A binder for the addiction module toxin RelE, from Gammaproteobacteria, has a mixed surface to deal with. At this site, strands lie beside helices, and greasy side chains that favor burial sit among charged and polar groups that need water or a partner.

The target sequence: MKRNKVKLIAYAKIAFYIDEKNKDEILNFLKEKGKEKLQNILLRIKEKTATRNVYSSENYNDDIENVTAIKFKGKVFNNARIYCKDYYDNKLRIIVLSELLISKKQTKLTHKERNLINKVNDYDY

The starting nanobody: QLQLVESGGGLVQAGGSMRLSCAASRNIILYTMGWHRQAPGKQRELVAKIQGDETNYADSVKGRFTISRDNTKNTVYLQMNSLKVEDTAVYYCAATDLFGKELYWGQGTQVTVSS

This is the structural model for those sequences.
Amino acid sequence: MKRNKVKLIAYAKIAFYIDEKNKDEILNFLKEKGKEKLQNILLRIKEKTATRNVYSSENYNDDIENVTAIKFKGKVFNNARIYCKDYYDNKLRIIVLSELLISKKQTKLTHKERNLINKVNDYDY
Amino acid sequence: QLQLVESGGGLVQAGGSMRLSCAASRNIILYTMGWHRQAPGKQRELVAKIQGDETNYADSVKGRFTISRDNTKNTVYLQMNSLKVEDTAVYYCAATDLFGKELYWGQGTQVTVSS
């Protein structure tokens, strides 16, 4: 599925984008406190200091490639997630903030979560 | 809250050089940092900006001014070479967050270029 992305910030070896159609939904959900937390997580990804508790793969079977999640652990954000497409275009790493999960209520992947991961897997940026 | 403090302004002869500094109160690596200037009786104009590794300049300063940053010191610089009398202005450091929603300004530093 063809999708458009909007650049947030780019460096020589890594660039961060956001899905054009989902941008306003994601930013409205985060508000001020969520935007600050997101910026901290993106910094940790760029500096290669992000741990699996904030950023990890969501490839739950062999058909899913290059899908990750930014994790907003804790009660303030109800364990929200941003599912991302994380891929290389030649030597440039590209991370696209693609789909929002506003609440994760349990550890096991739900039908809704698998559907969002499948959507991001199908996105072509 | 991001706070910005400019320094390095002053009086310089035309043809001279000057370096401005902008110290930030926190890490700026994900901010878009910029320099603006306002000459007497004129509107504030963008001079230079840096976003990640990308830089942009106003046509009036291309080839003469260079924006750079030192993320370990949370500081942005404006190197100004081949200064002209028309570069006389108050120079302001500015920052925009990653999402373009919040804009922060410093208090400004005066640059005066004498002929």

All structures and binding effects here are computed, so however plausible they look, none is a measurement. Numbering is sequential along each chain, with no antibody scheme. Each mutant is compared with the working design, the best so far.

Problem: In the binder, I29 in CDR1 rests against target Y11, L43 and K46, and F99 in CDR3 against target L8, L27, K35, L38 and Q39. Do I29V and F99Y together make binding less effective?

Solution: No, it is predicted to be about equally effective, and neither swap is kept. Valine retains isoleucine's partners. Tyrosine gives up L8 and Q39 but hydrogen bonds to the K35 backbone, while binder L98 loses a bond to Q39. Gains and losses may cancel.

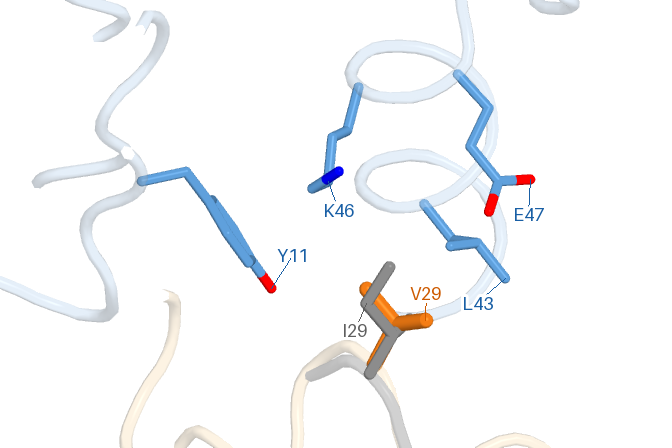
I29V beside target Y11, L43 and K46, with the old side chain gray, the new one orange and target residues blue. Here and below, any dashes link polar atoms that lie close in one sampled model; some don't hold up in repeat predictions, and the text doesn't count them.

Problem: Binder D53 in CDR2 hydrogen bonds to the backbone of target A10 and A12 and leans on Y11. What affinity change is expected from D53N?

Solution: A predicted decrease, with no reliable bound structure. Asparagine has nearly the same shape, so aspartate's charge or hydrogen bonding pattern probably matters.

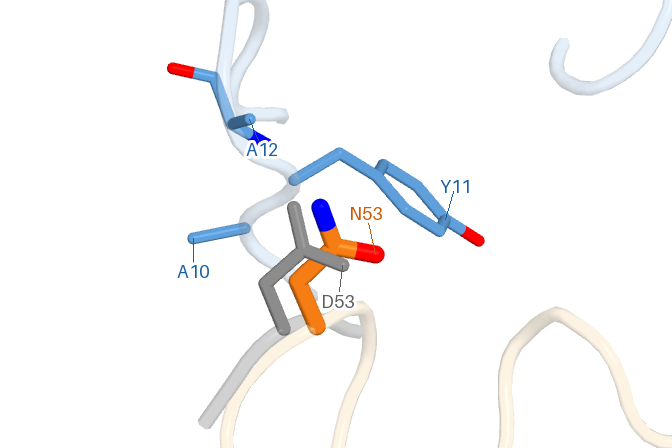
D53N with target A10, Y11 and A12.

Problem: Binder G52 in CDR2 only grazes target I9, A10 and Y11. Would G52A raise or lower binding?

Solution: Neither; predicted binding is about unchanged, so glycine stays. Alanine settles against I9 and Y11 while binder D53 loses its Y11 contact, apparently an even trade.

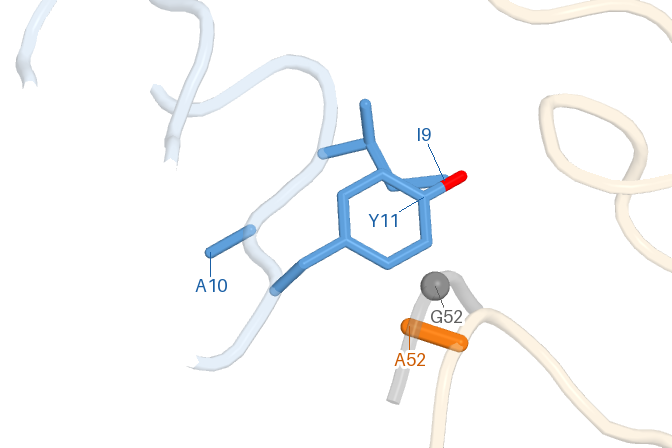
G52A with target I9, A10 and Y11.

Problem: Binder N27 in CDR1 just brushes target L43. Does N27F strengthen, weaken or preserve binding?

Solution: It preserves it, by this prediction, and is not adopted. The ring lies against L43, but that extra greasy contact seems to buy little.

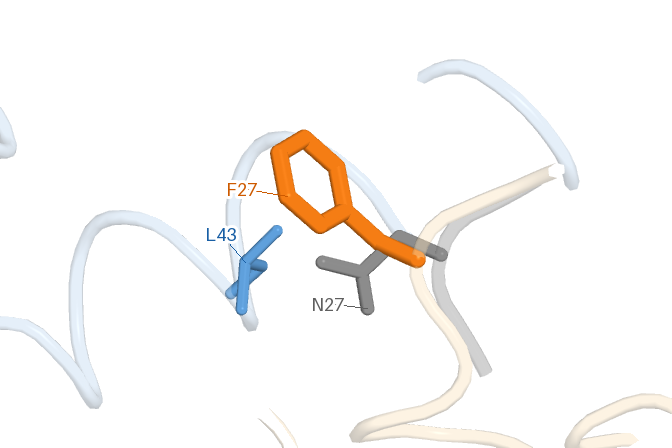
N27F beside target L43.

Problem: Does G52R, replacing the binder glycine that skims target I9, A10 and Y11, make binding less effective?

Solution: Yes, far less effective in the prediction, which finds no convincing fit. A long, charged side chain probably lacks room so near the target strand.

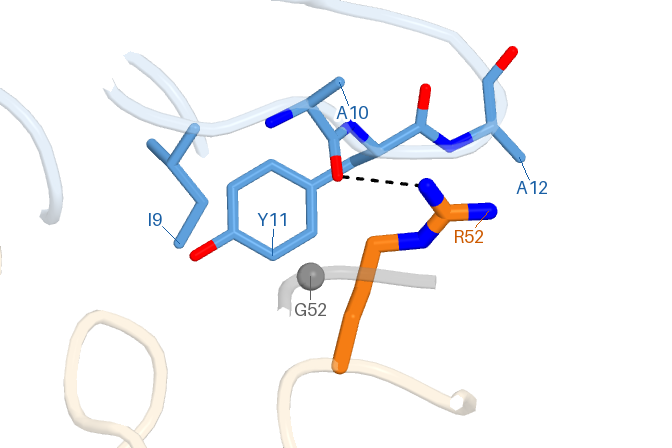
G52R with target I9 through A12.

Problem: Binder I29 touches target Y11, L43 and K46, and binder G52 also lies near Y11. What should I29L with G52Y do to affinity?

Solution: A large decrease is predicted, and the binder's placement becomes uncertain. Tyrosine may crowd the strand, though the two swaps cannot be separated.

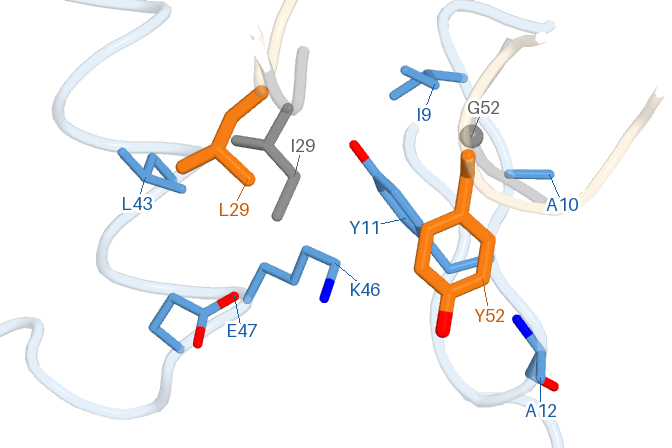
I29L and G52Y laid onto the earlier design's pose, near target I9, Y11, L43 and K46.

Problem: Would G52M, a flexible, uncharged replacement for the binder glycine next to target I9 through Y11, raise or lower binding?

Solution: Lower it, the prediction says. No dependable complex emerges, suggesting that bulk is a problem here even without charge.

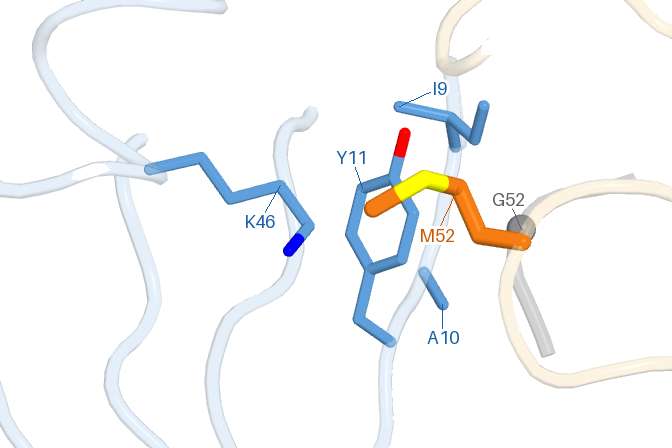
G52M laid onto the earlier design's pose, near target I9, A10, Y11 and K46.

Problem: Binder L30 nestles among target I9, Y11, Q39, L42 and L43, and its neighbor I29 shares Y11 and L43. Does I29M with L30G strengthen, weaken or preserve binding?

Solution: The pair weakens predicted binding, leaving the new contacts uncertain. Removing leucine plausibly leaves a hydrophobic gap, but methionine may contribute too.

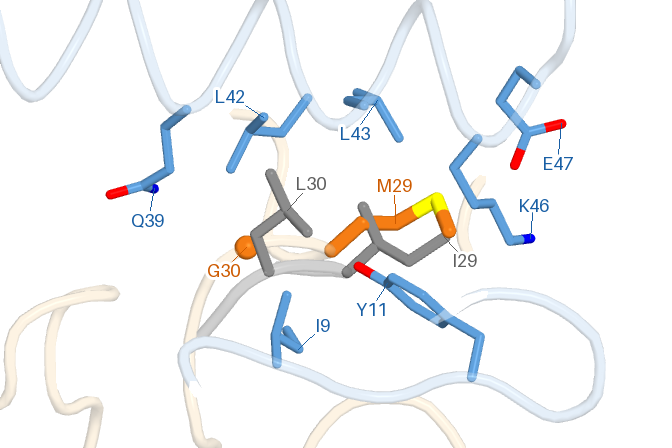
I29M and L30G among target I9, Y11, Q39, L42, L43 and K46.

Problem: Binder Y31 in CDR1 hardly reaches target Q39, while binder E54 in CDR2 forms a salt bridge with target K7. Do Y31W and E54R make binding less effective?

Solution: Yes, far less effective as modelled, with no trustworthy placement. Arginine could turn attraction to K7 into repulsion, and tryptophan could be too large. Neither is tested alone.

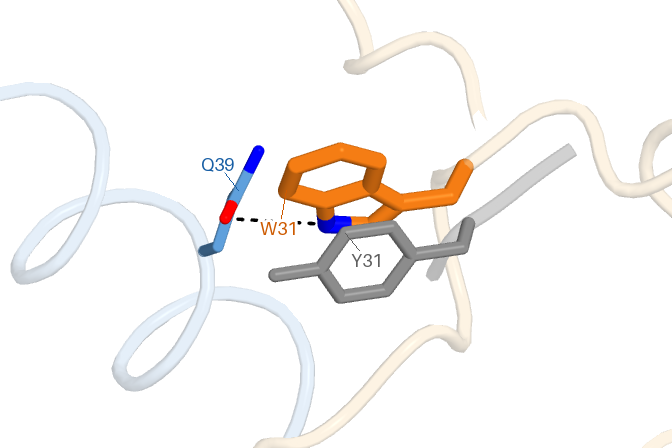
Y31W beside target Q39.

Problem: What affinity change is expected from Y31K, which replaces that same binder ring at the fringe of target Q39?

Solution: A predicted increase, and this mutant becomes the working design. Lysine finds no lasting partner, and binder R26 loses its salt bridge to target E36, so the contacts do not explain the gain.

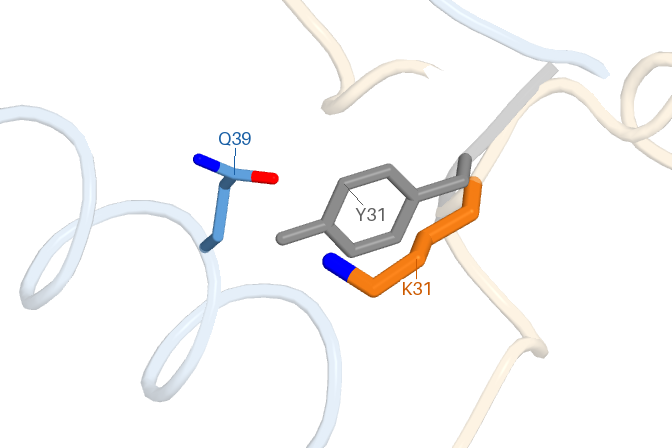
Y31K beside target Q39.

Problem: Would G52T, putting a small branched side chain where the binder skirts target I9 through Y11, raise or lower binding?

Solution: It is expected to lower it sharply. The binder finds no settled position, perhaps because a branch next to the backbone needs more room than alanine does.

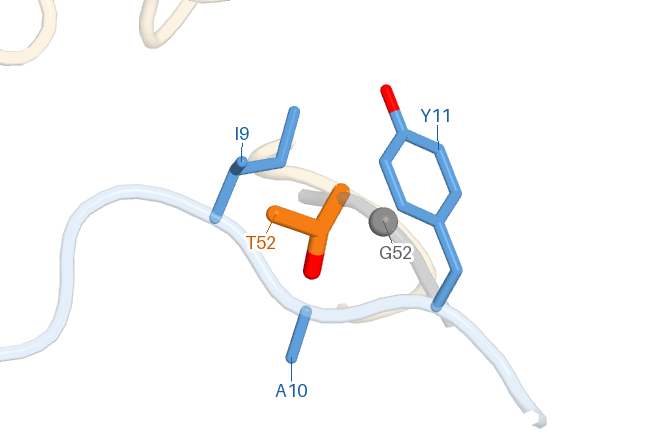
G52T with target I9, A10 and Y11.

Problem: In the working design, binder N27 now rests on target L43. Does N27L strengthen, weaken or preserve binding?

Solution: It weakens it greatly, by this prediction, and gives no reliable structure. Lost polarity is at best a partial explanation, since phenylalanine is tolerated in the starting design.

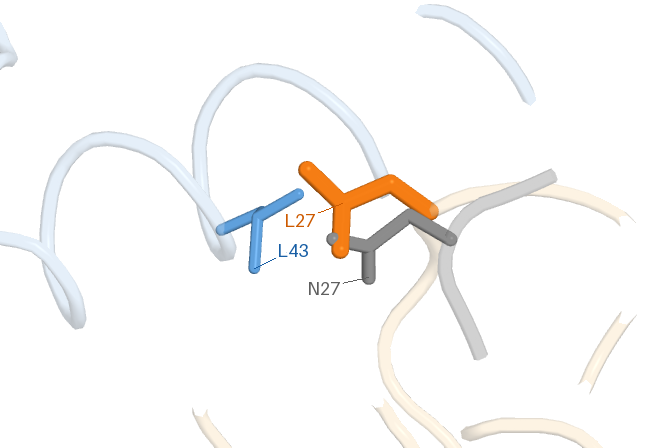
N27L beside target L43.

Problem: In the binder's CDR3, G100 has no stable target contact and E102 sits near the like charge of target E32. Do G100T and E102D make binding less effective?

Solution: No, it is predicted to be far more effective, and both swaps join the working design. Neither new residue holds the target steadily, but the shorter aspartate may ease repulsion and threonine may stiffen the loop. Elsewhere, binder N27 gains hydrogen bonds to target Q39 and N40, binder L30 leaves target Y11 and L43, and binder Q51 loses its bond to target L8. The credit belongs to the pair.

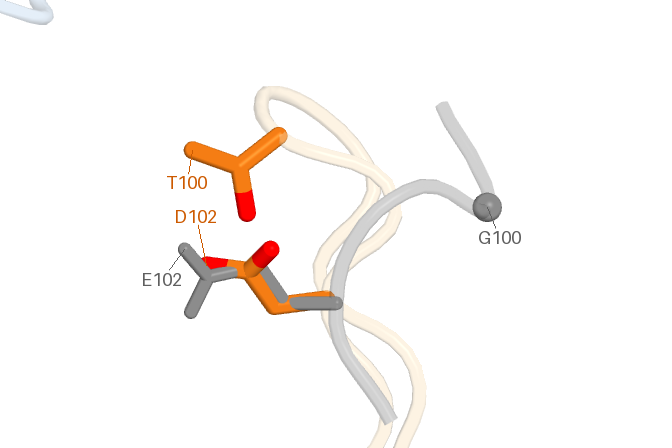
G100T and E102D, with the old binder laid onto the new pose and no target residue close enough to draw.

Problem: Binder N27 now bonds to target Q39 and N40, and binder D53 to target A10 and A12. What affinity change is expected from N27H with D53Q?

Solution: A large predicted decrease, without a credible bound arrangement. Either larger side chain could upset hydrogen bonds that depend on exact reach.

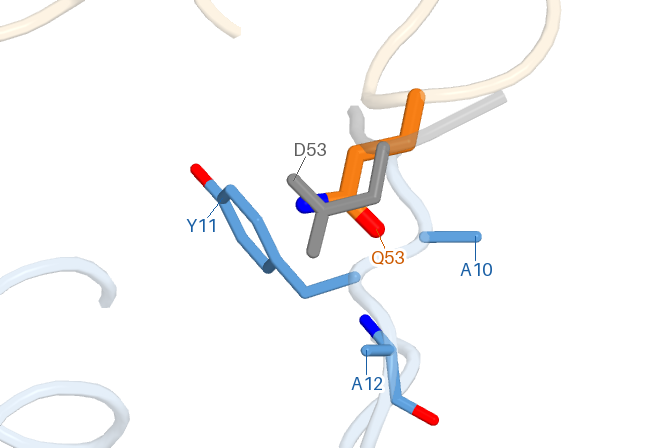
D53Q with target A10, Y11 and A12.

Problem: Would N27D, making an acid of the binder amide that bonds to target N40 and the Q39 backbone, raise or lower binding?

Solution: Lower it, and by a lot, according to the prediction. Aspartate loses both bonds and lies against target L43, while neighboring CDR1 contacts shift. A likely reason is that its side chain cannot donate a hydrogen bond.

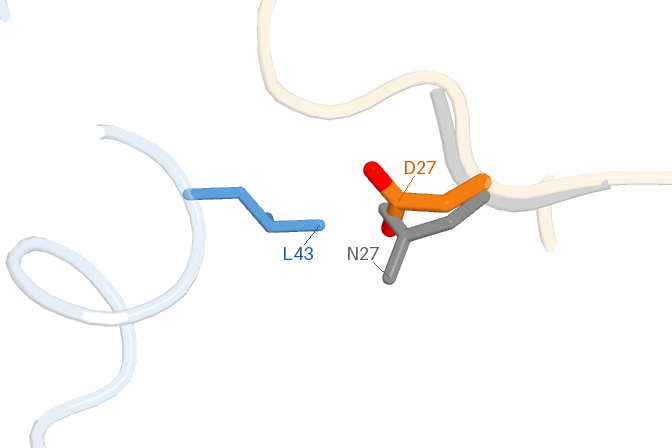
N27D near target L43, with the old binder laid onto the new pose.

Problem: Binder F99 now sits against target L27, L30, K35 and L38. Does F99I strengthen, weaken or preserve binding?

Solution: It greatly strengthens predicted binding, and the swap is kept. Isoleucine trades target L38 for L8 and retains the rest. Binder L30 moves from target I9 to L8, and binder D97 meets target K35. A compact hydrophobic group may let the loops seat better.

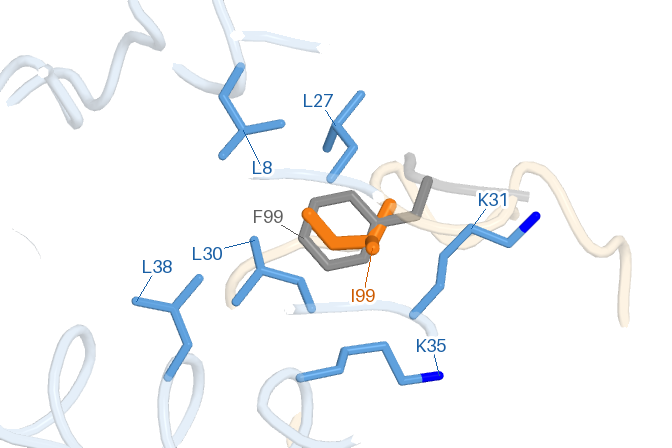
F99I among target L8, L27, L30, K31, K35 and L38.

The best design overall carries Y31K, F99I, G100T and E102D, and is predicted to bind far better than the start: QLQLVESGGGLVQAGGSMRLSCAASRNIILKTMGWHRQAPGKQRELVAKIQGDETNYADSVKGRFTISRDNTKNTVYLQMNSLKVEDTAVYYCAATDLITKDLYWGQGTQVTVSS

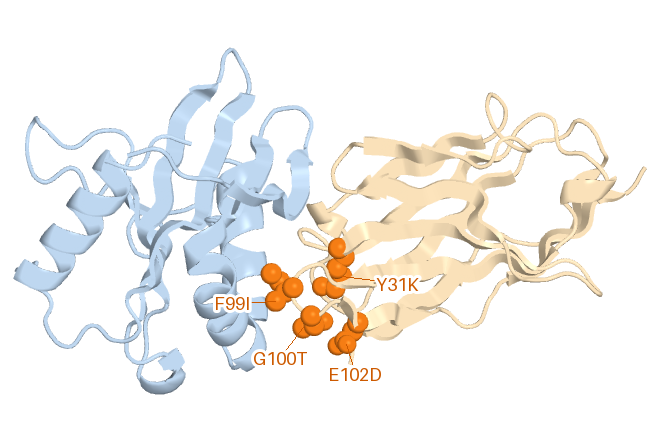
The whole final complex, target pale blue and binder pale orange, with side chains that differ from the start as orange spheres.

So what does RelE want? The predictions favor a hydrophobic center built from binder I29, L30, L98 and I99, spanning target L8, I9, Y11 and the helical leucines, with isoleucine preferred over phenylalanine at 99. Around it they favor short polar binder residues: N27 bonding to target Q39 and N40, D53 to the backbone of target A10 and A12, and D97 pairing with target K35. They also favor binder K31, which bonds to target Q39 in the final complex, and binder T100 together with D102.

On the binder, the predictions argue against anything larger than alanine at 52, and against replacing D53 or a hydrogen-bonded N27, even with look-alikes. Stripping away L30 or reversing the charge at 54 also looks risky, though that evidence comes only from paired swaps.